A lone arginine stood on a loop at the edge of our site, beside a mostly nonpolar patch of helices. The target was the phage gp6-like head-tail connector protein, and the binder was a helical miniprotein of 69 residues.

Here was the target: MTLVDLPTALAHLRIDAGEEDALVTLYLGAAEASAVEFLNRNVYVDQAALEAADEPPETLPMVANAAVQAAILLILGHLYANREEVAPGTMTKVPFGAHALLQPYRIGLGV

And here was the starting binder: VREAWVELVIEALKNLLEDTGVIKSEDEMVRMFEEVLEDMGIVVEDEELYQEYKRRLRRIMREWKRRNQ

The two are predicted to dock like this:
Amino acid sequence: MTLVDLPTALAHLRIDAGEEDALVTLYLGAAEASAVEFLNRNVYVDQAALEAADEPPETLPMVANAAVQAAILLILGHLYANREEVAPGTMTKVPFGAHALLQPYRIGLGV
Amino acid sequence: VREAWVELVIEALKNLLEDTGVIKSEDEMVRMFEEVLEDMGIVVEDEELYQEYKRRLRRIMREWKRRNQ
């Protein structure tokens, strides 16, 4: 699942492509899964992918717009920063800014 | 490079406003901008540039309100 590409993720973390690519790919996948699970909706990389999926409109699929991408990067940054100091509860914390960006798009909220 | 990430945050807030209307005021728009930059660890050291980003967000909000009256 690639809603944010690896070069963008590496640039956000300020690390060069190379030895950490596999590790960053793992954390990026976790960040994307976390965001998508929070949204409780199918998320597609662009409009073409969304249209190709031909989802029933009642499922309310969406494109990973700038808000979703920024949230994924925030979660990624948190996971990467804590990669060597893992404590119970630290890895479950979504940065406050990521929550603020995702919450209004979340399915199941009133009105 | 840091400017590119600030531009992403501005676009994110614009998307949030236009798609959901959850942001209700210029002050709220600016506060969310500040909060997201803090969470990303981004500091805009040029104060004039920082204020220009905030002015741009306020313009985005005003134009959106005008279109949605």

All structures and binding outcomes were computed, not measured. Each round made one or two replacements in the best binder so far, which we called the incumbent.

## Round 1: position 5

We began with W5→L, in the binder's first helix, and saw a large predicted gain. The tryptophan had rested against the target's T8, A11, H12 and L73, whereas leucine kept only H12. Binder M40 picked up target H12 and A70, although binder L8, E35 and V36 lost some packing. Perhaps removing the bulky ring let the methionine settle in. This variant became the incumbent.

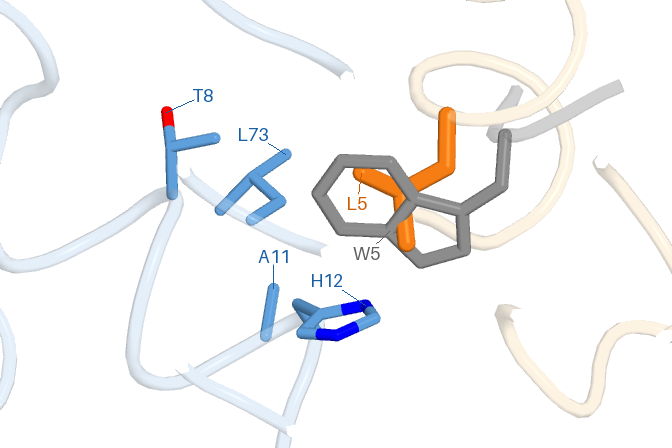
W5→L beside target T8, A11, H12 and L73, with the old side chain in gray, the new in orange and target residues in blue. Dashes in these pictures mark polar contacts in a single prediction; the discussion ignores those that don't recur across predictions.

## Round 2: positions 16 and 40

With L16→F + M40→I, predicted binding was much weaker. In the incumbent, L16 met target P104 and Y105, while M40, on the second helix, lay against target H12, A70, L73 and L74. The variant could not be placed reliably. Both replacements were hydrophobic, so shape was the likelier problem.

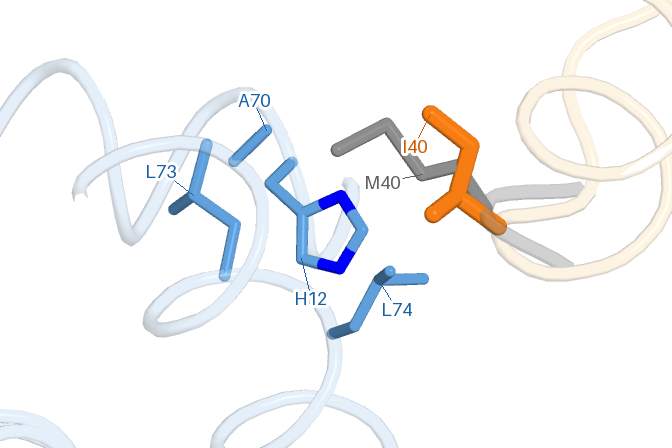
M40→I, laid onto the incumbent's pose, near target H12, A70, L73 and L74.

## Round 3: position 12

A12→Y sent computed binding far down. This first-helix alanine had sat against target A66 and A67, and with tyrosine no convincing arrangement emerged. Facing alanines let helices approach closely, which probably left no room for a ring.

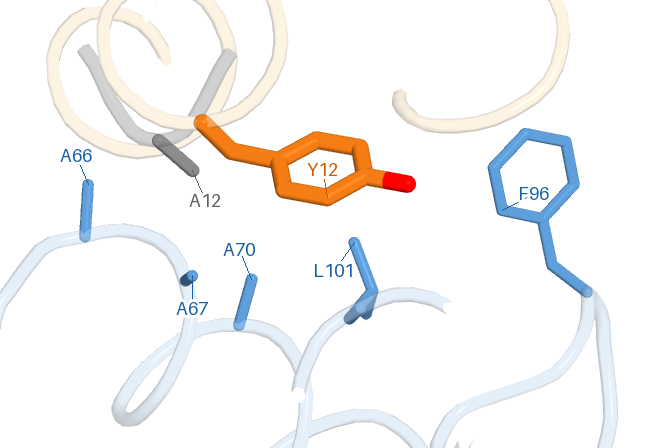
A12→Y with target A66, A67, A70, F96 and L101.

## Round 4: position 20

Next came T20→F, at the end of the first helix, and a predicted loss. Phenylalanine touched target P104 and Y105, as threonine had. But hydrogen bonds from binder N15 to target Y105 and from binder D19 to target N65 disappeared, and binder V22 left target P104. The larger side chain may have displaced its neighbours.

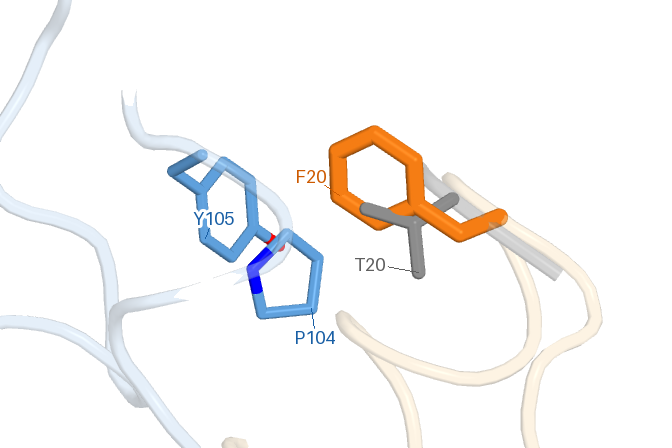
T20→F beside target P104 and Y105.

## Round 5: positions 2 and 39

R2→E + D39→E made predicted binding stronger. Binder R2 had put a positive charge near that loop arginine, target R14, and glutamate turned the repulsion into a salt bridge. On the second helix, D39 had only grazed target L74 and G97, while the longer E39 hydrogen-bonded to the G97 backbone. Either could have helped, and both were carried forward.

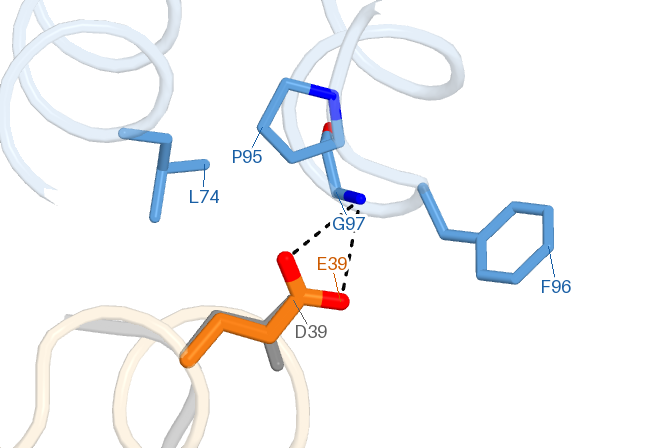
D39→E with target L74, P95, F96 and G97.

## Round 6: positions 1 and 60

V1→S + I60→M brought a large predicted gain. At the binder's N terminus, valine had made no lasting contact, and serine merely brushed target A11. Position 60, in the third helix, had no steady partner on the target before or after. The contacts did not explain this result. Both replacements joined the incumbent.

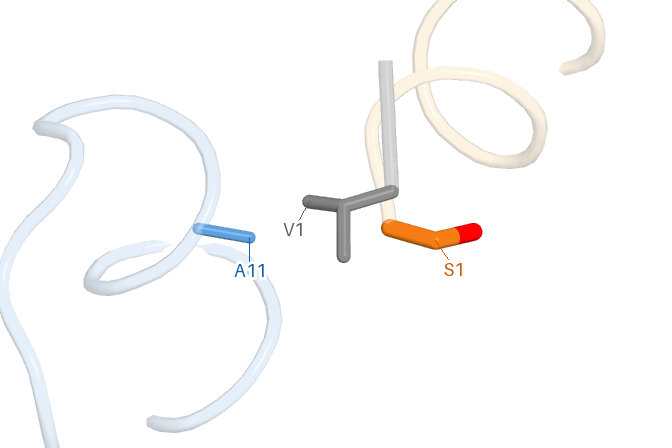
V1→S near target A11.

## Round 7: positions 15 and 16

Computed binding fell steeply with N15→M + L16→W. Binder N15 had touched target N65 and hydrogen-bonded to the A66 backbone, while its own backbone bonded to target Y105. Binder L16 had nestled among target L101, P104 and Y105. The variant found no dependable position, plausibly because methionine lacked the polar amide, tryptophan was too large, or both.

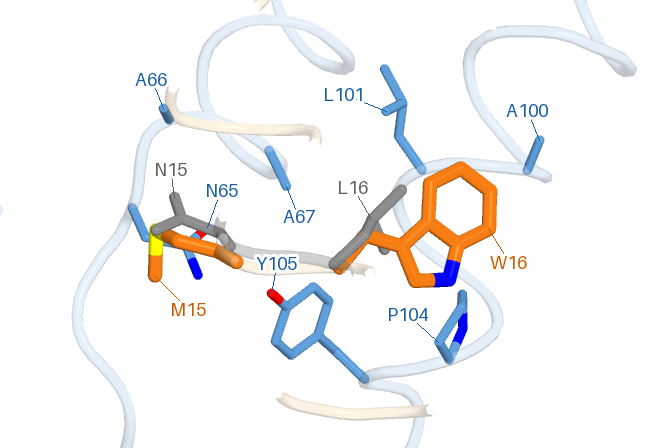
N15→M + L16→W, overlaid on the incumbent's pose, with target N65, A66, L101, P104 and Y105.

## Round 8: position 39

E39→I, on its own, produced a large predicted loss. Isoleucine leaned on target L74 but gave up the hydrogen bond to the target's G97 backbone, and binder M40 lost target A70. Nonpolar contact here was apparently a poor trade for a polar link.

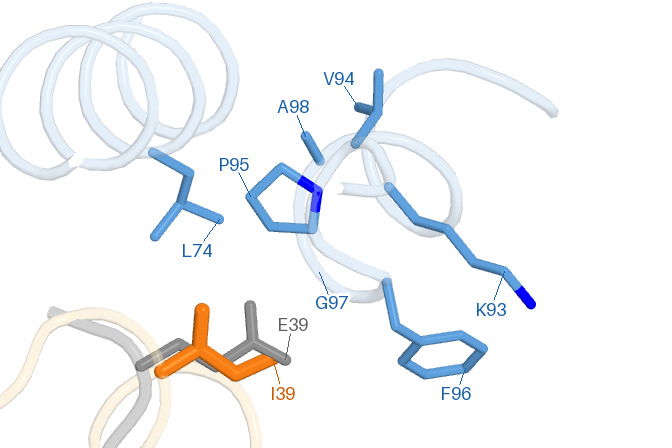
E39→I with target L74 and the stretch from K93 to A98.

## Round 9: positions 16 and 20

L16→I + T20→R left predicted binding far weaker. Isoleucine kept leucine's partners and added target A67. Arginine hydrogen-bonded to the target's P104 backbone, but lost threonine's packing against Y105 and came close to target R41. Elsewhere, binder N15 lost its bond to target A66, and binder M40 left target L73. Charge repulsion was a reasonable suspect, though it was not tested alone.

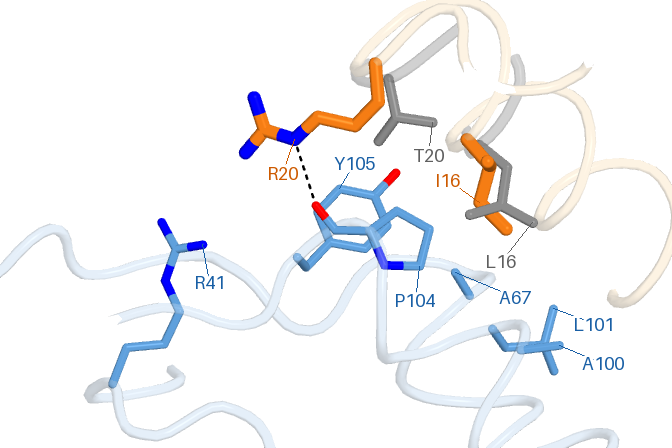
L16→I + T20→R among target R41, A67, L101, P104 and Y105.

## Round 10: positions 15 and 40

For N15→S + M40→F, computed binding went down. Phenylalanine retained all of methionine's partners. Serine kept the backbone bond to target Y105, but lost the contact with N65 and the bond to A66, and binder E11 also slipped off target A66. The contacts suggested that serine was too short, without clearing phenylalanine.

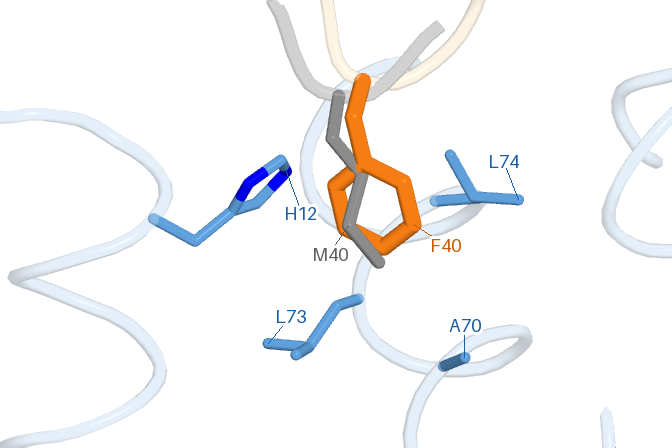
M40→F against target H12, A70, L73 and L74.

## Round 11: positions 11 and 41

After E11→D + G41→S, predicted binding was about the same. The shorter acid only skimmed target A66, where glutamate had packed. In the binder's loop, serine preserved glycine's hydrogen bond to target R14, presumably because that bond used the binder's backbone. We kept the incumbent.

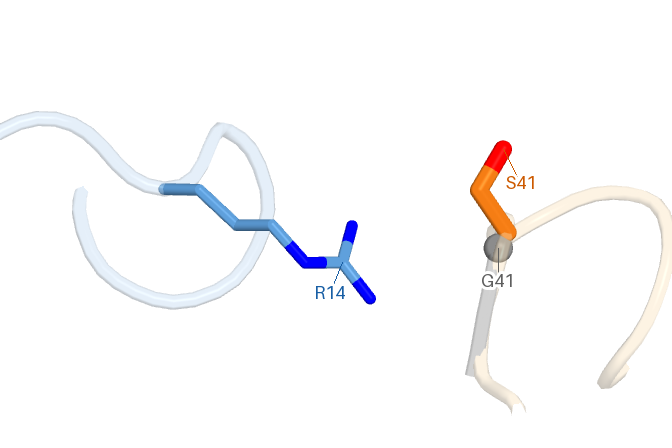
G41→S beside target R14.

## Round 12: positions 2 and 40

E2→Q + M40→V gave a large predicted loss, with no trustworthy placement. Glutamine removed the charge that had paired with target R14. Valine, short and branched, probably could not match methionine's reach across target H12, A70, L73 and L74.

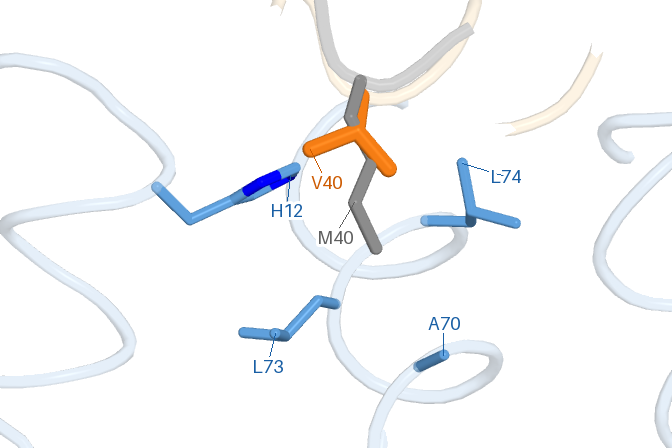
M40→V with target H12, A70, L73 and L74.

## Round 13: positions 12 and 42

With A12→T + I42→F, computed binding dropped sharply, and the binder's placement became uncertain. Threonine may have crowded target A66 and A67, as we suspected of tyrosine. But the binder's loop residue I42, previously just grazing target R14, had grown too, so the cause stayed open.

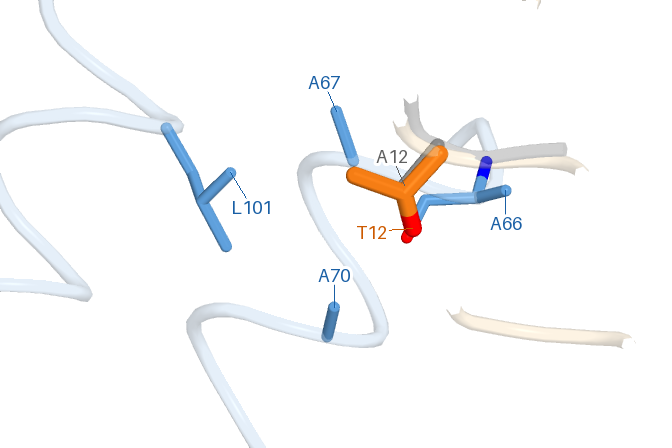
A12→T near target A66, A67, A70 and L101.

## Round 14: positions 2 and 40 again

E2→L + M40→V made predicted binding much weaker, and no reliable complex emerged. Leucine could not form the salt bridge to target R14, and valine again shortened the side chain facing target L73 and L74. Since both valine variants also lost the acid, we could not separate the two effects.

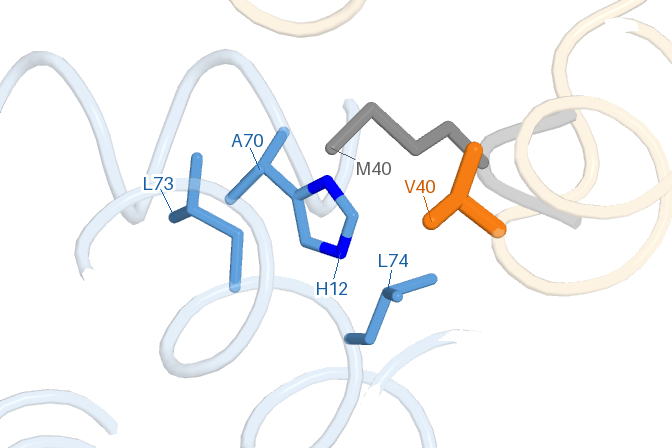
M40→V beside target H12, A70, L73 and L74.

## Round 15: positions 19 and 42

D19→R + I42→L led to a large predicted loss. Binder D19, late in the first helix, had both touched and hydrogen-bonded to target Y105, while binder I42 hardly met the target. Reversing the charge at 19 seemed the more disruptive change, but without a credible pose that remained an inference.

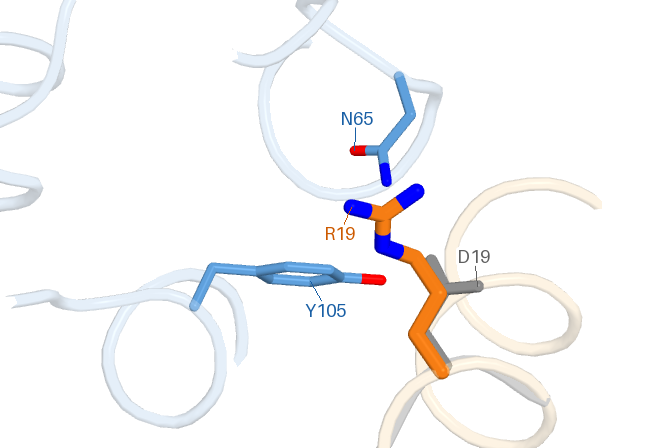
D19→R, laid onto the incumbent's pose, near target N65 and Y105.

## Round 16: position 38

E38→D left computed binding essentially unchanged. Neither acid at this second-helix position made sustained contact with the target, and the charge was conserved. The incumbent stayed.

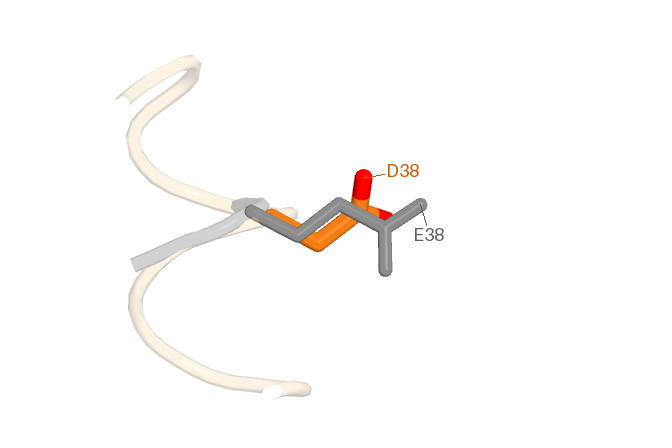
E38→D, with no target residue close enough to draw.

## Round 17: positions 19 and 39

With D19→W + E39→S, predicted binding was far weaker, and the variant could not be positioned with confidence. The two acids had hydrogen-bonded to target Y105 and the target's G97 backbone, respectively. Tryptophan may have been too bulky for the first role, and serine too short for the second.

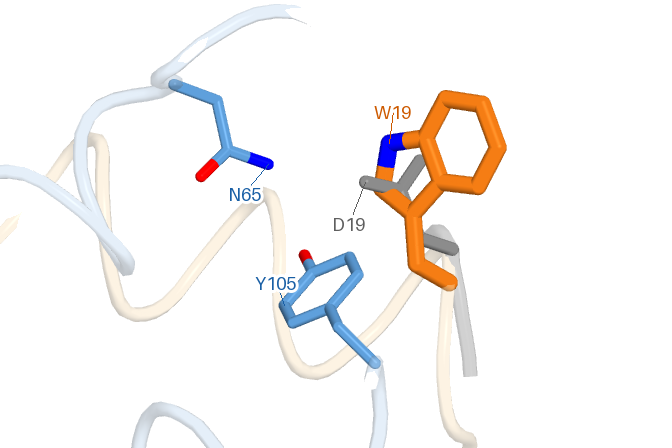
D19→W, overlaid on the incumbent's pose, beside target N65 and Y105.

## Round 18: positions 15 and 19

N15→S + D19→S took computed binding a long way down. Binder S15 kept its backbone bond to target Y105 but let go of N65 and A66. Binder S19 still touched target Y105 but no longer hydrogen-bonded to it, and binder E11 lost target A66. Being polar was apparently not enough without the reach.

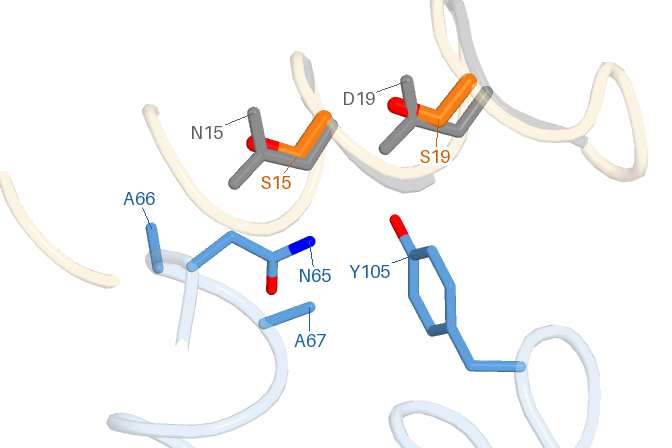
N15→S + D19→S with target N65, A66, A67 and Y105.

## The design and its target

The best design overall was the incumbent from round 6. It carried V1→S + R2→E + W5→L + D39→E + I60→M, with a confidently modelled interface and far stronger predicted binding than the start.

Its sequence was: SEEALVELVIEALKNLLEDTGVIKSEDEMVRMFEEVLEEMGIVVEDEELYQEYKRRLRRMMREWKRRNQ

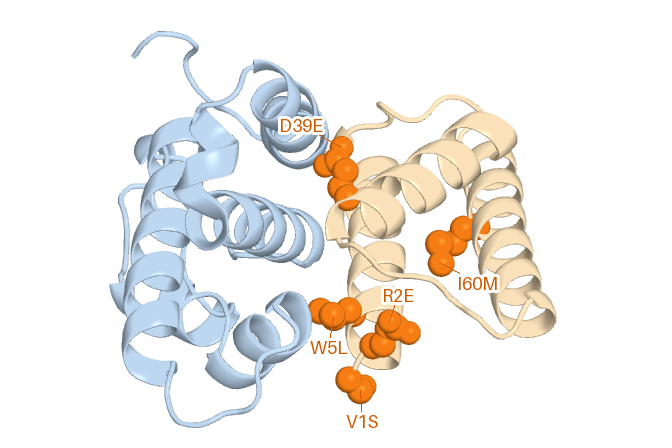
The whole final complex, with the target in pale blue, the binder in pale orange and the side chains that differ from the start as orange spheres.

So what did this target want? Along the binder's first helix, the predictions favored modest nonpolar side chains: leucine over tryptophan at 5, against target H12, and alanine at 12, against target A66 and A67. Binder L8, never varied, covered target A66, Q69 and A70, while binder L16 and T20 met target P104 and Y105. On the second helix, they favored flexible methionine at 40, although its alternatives always came with another replacement.

Around that core, they favored polar groups with enough reach: glutamate at 2 for target R14, asparagine at 15 for target N65 and A66, aspartate at 19 for target Y105, and glutamate at 39 for the target's G97 backbone. Of these, only 39 was tested alone. Binder S1 and M60 were favored as a pair, for unexplained reasons.

The clearest things to avoid, by these predictions, were aromatic rings at 12 and 20 and isoleucine at 39. Paired replacements also cautioned against rings at 16, valine or isoleucine at 40, serine at 15 or 19, and positive charge near the target's R14 or R41.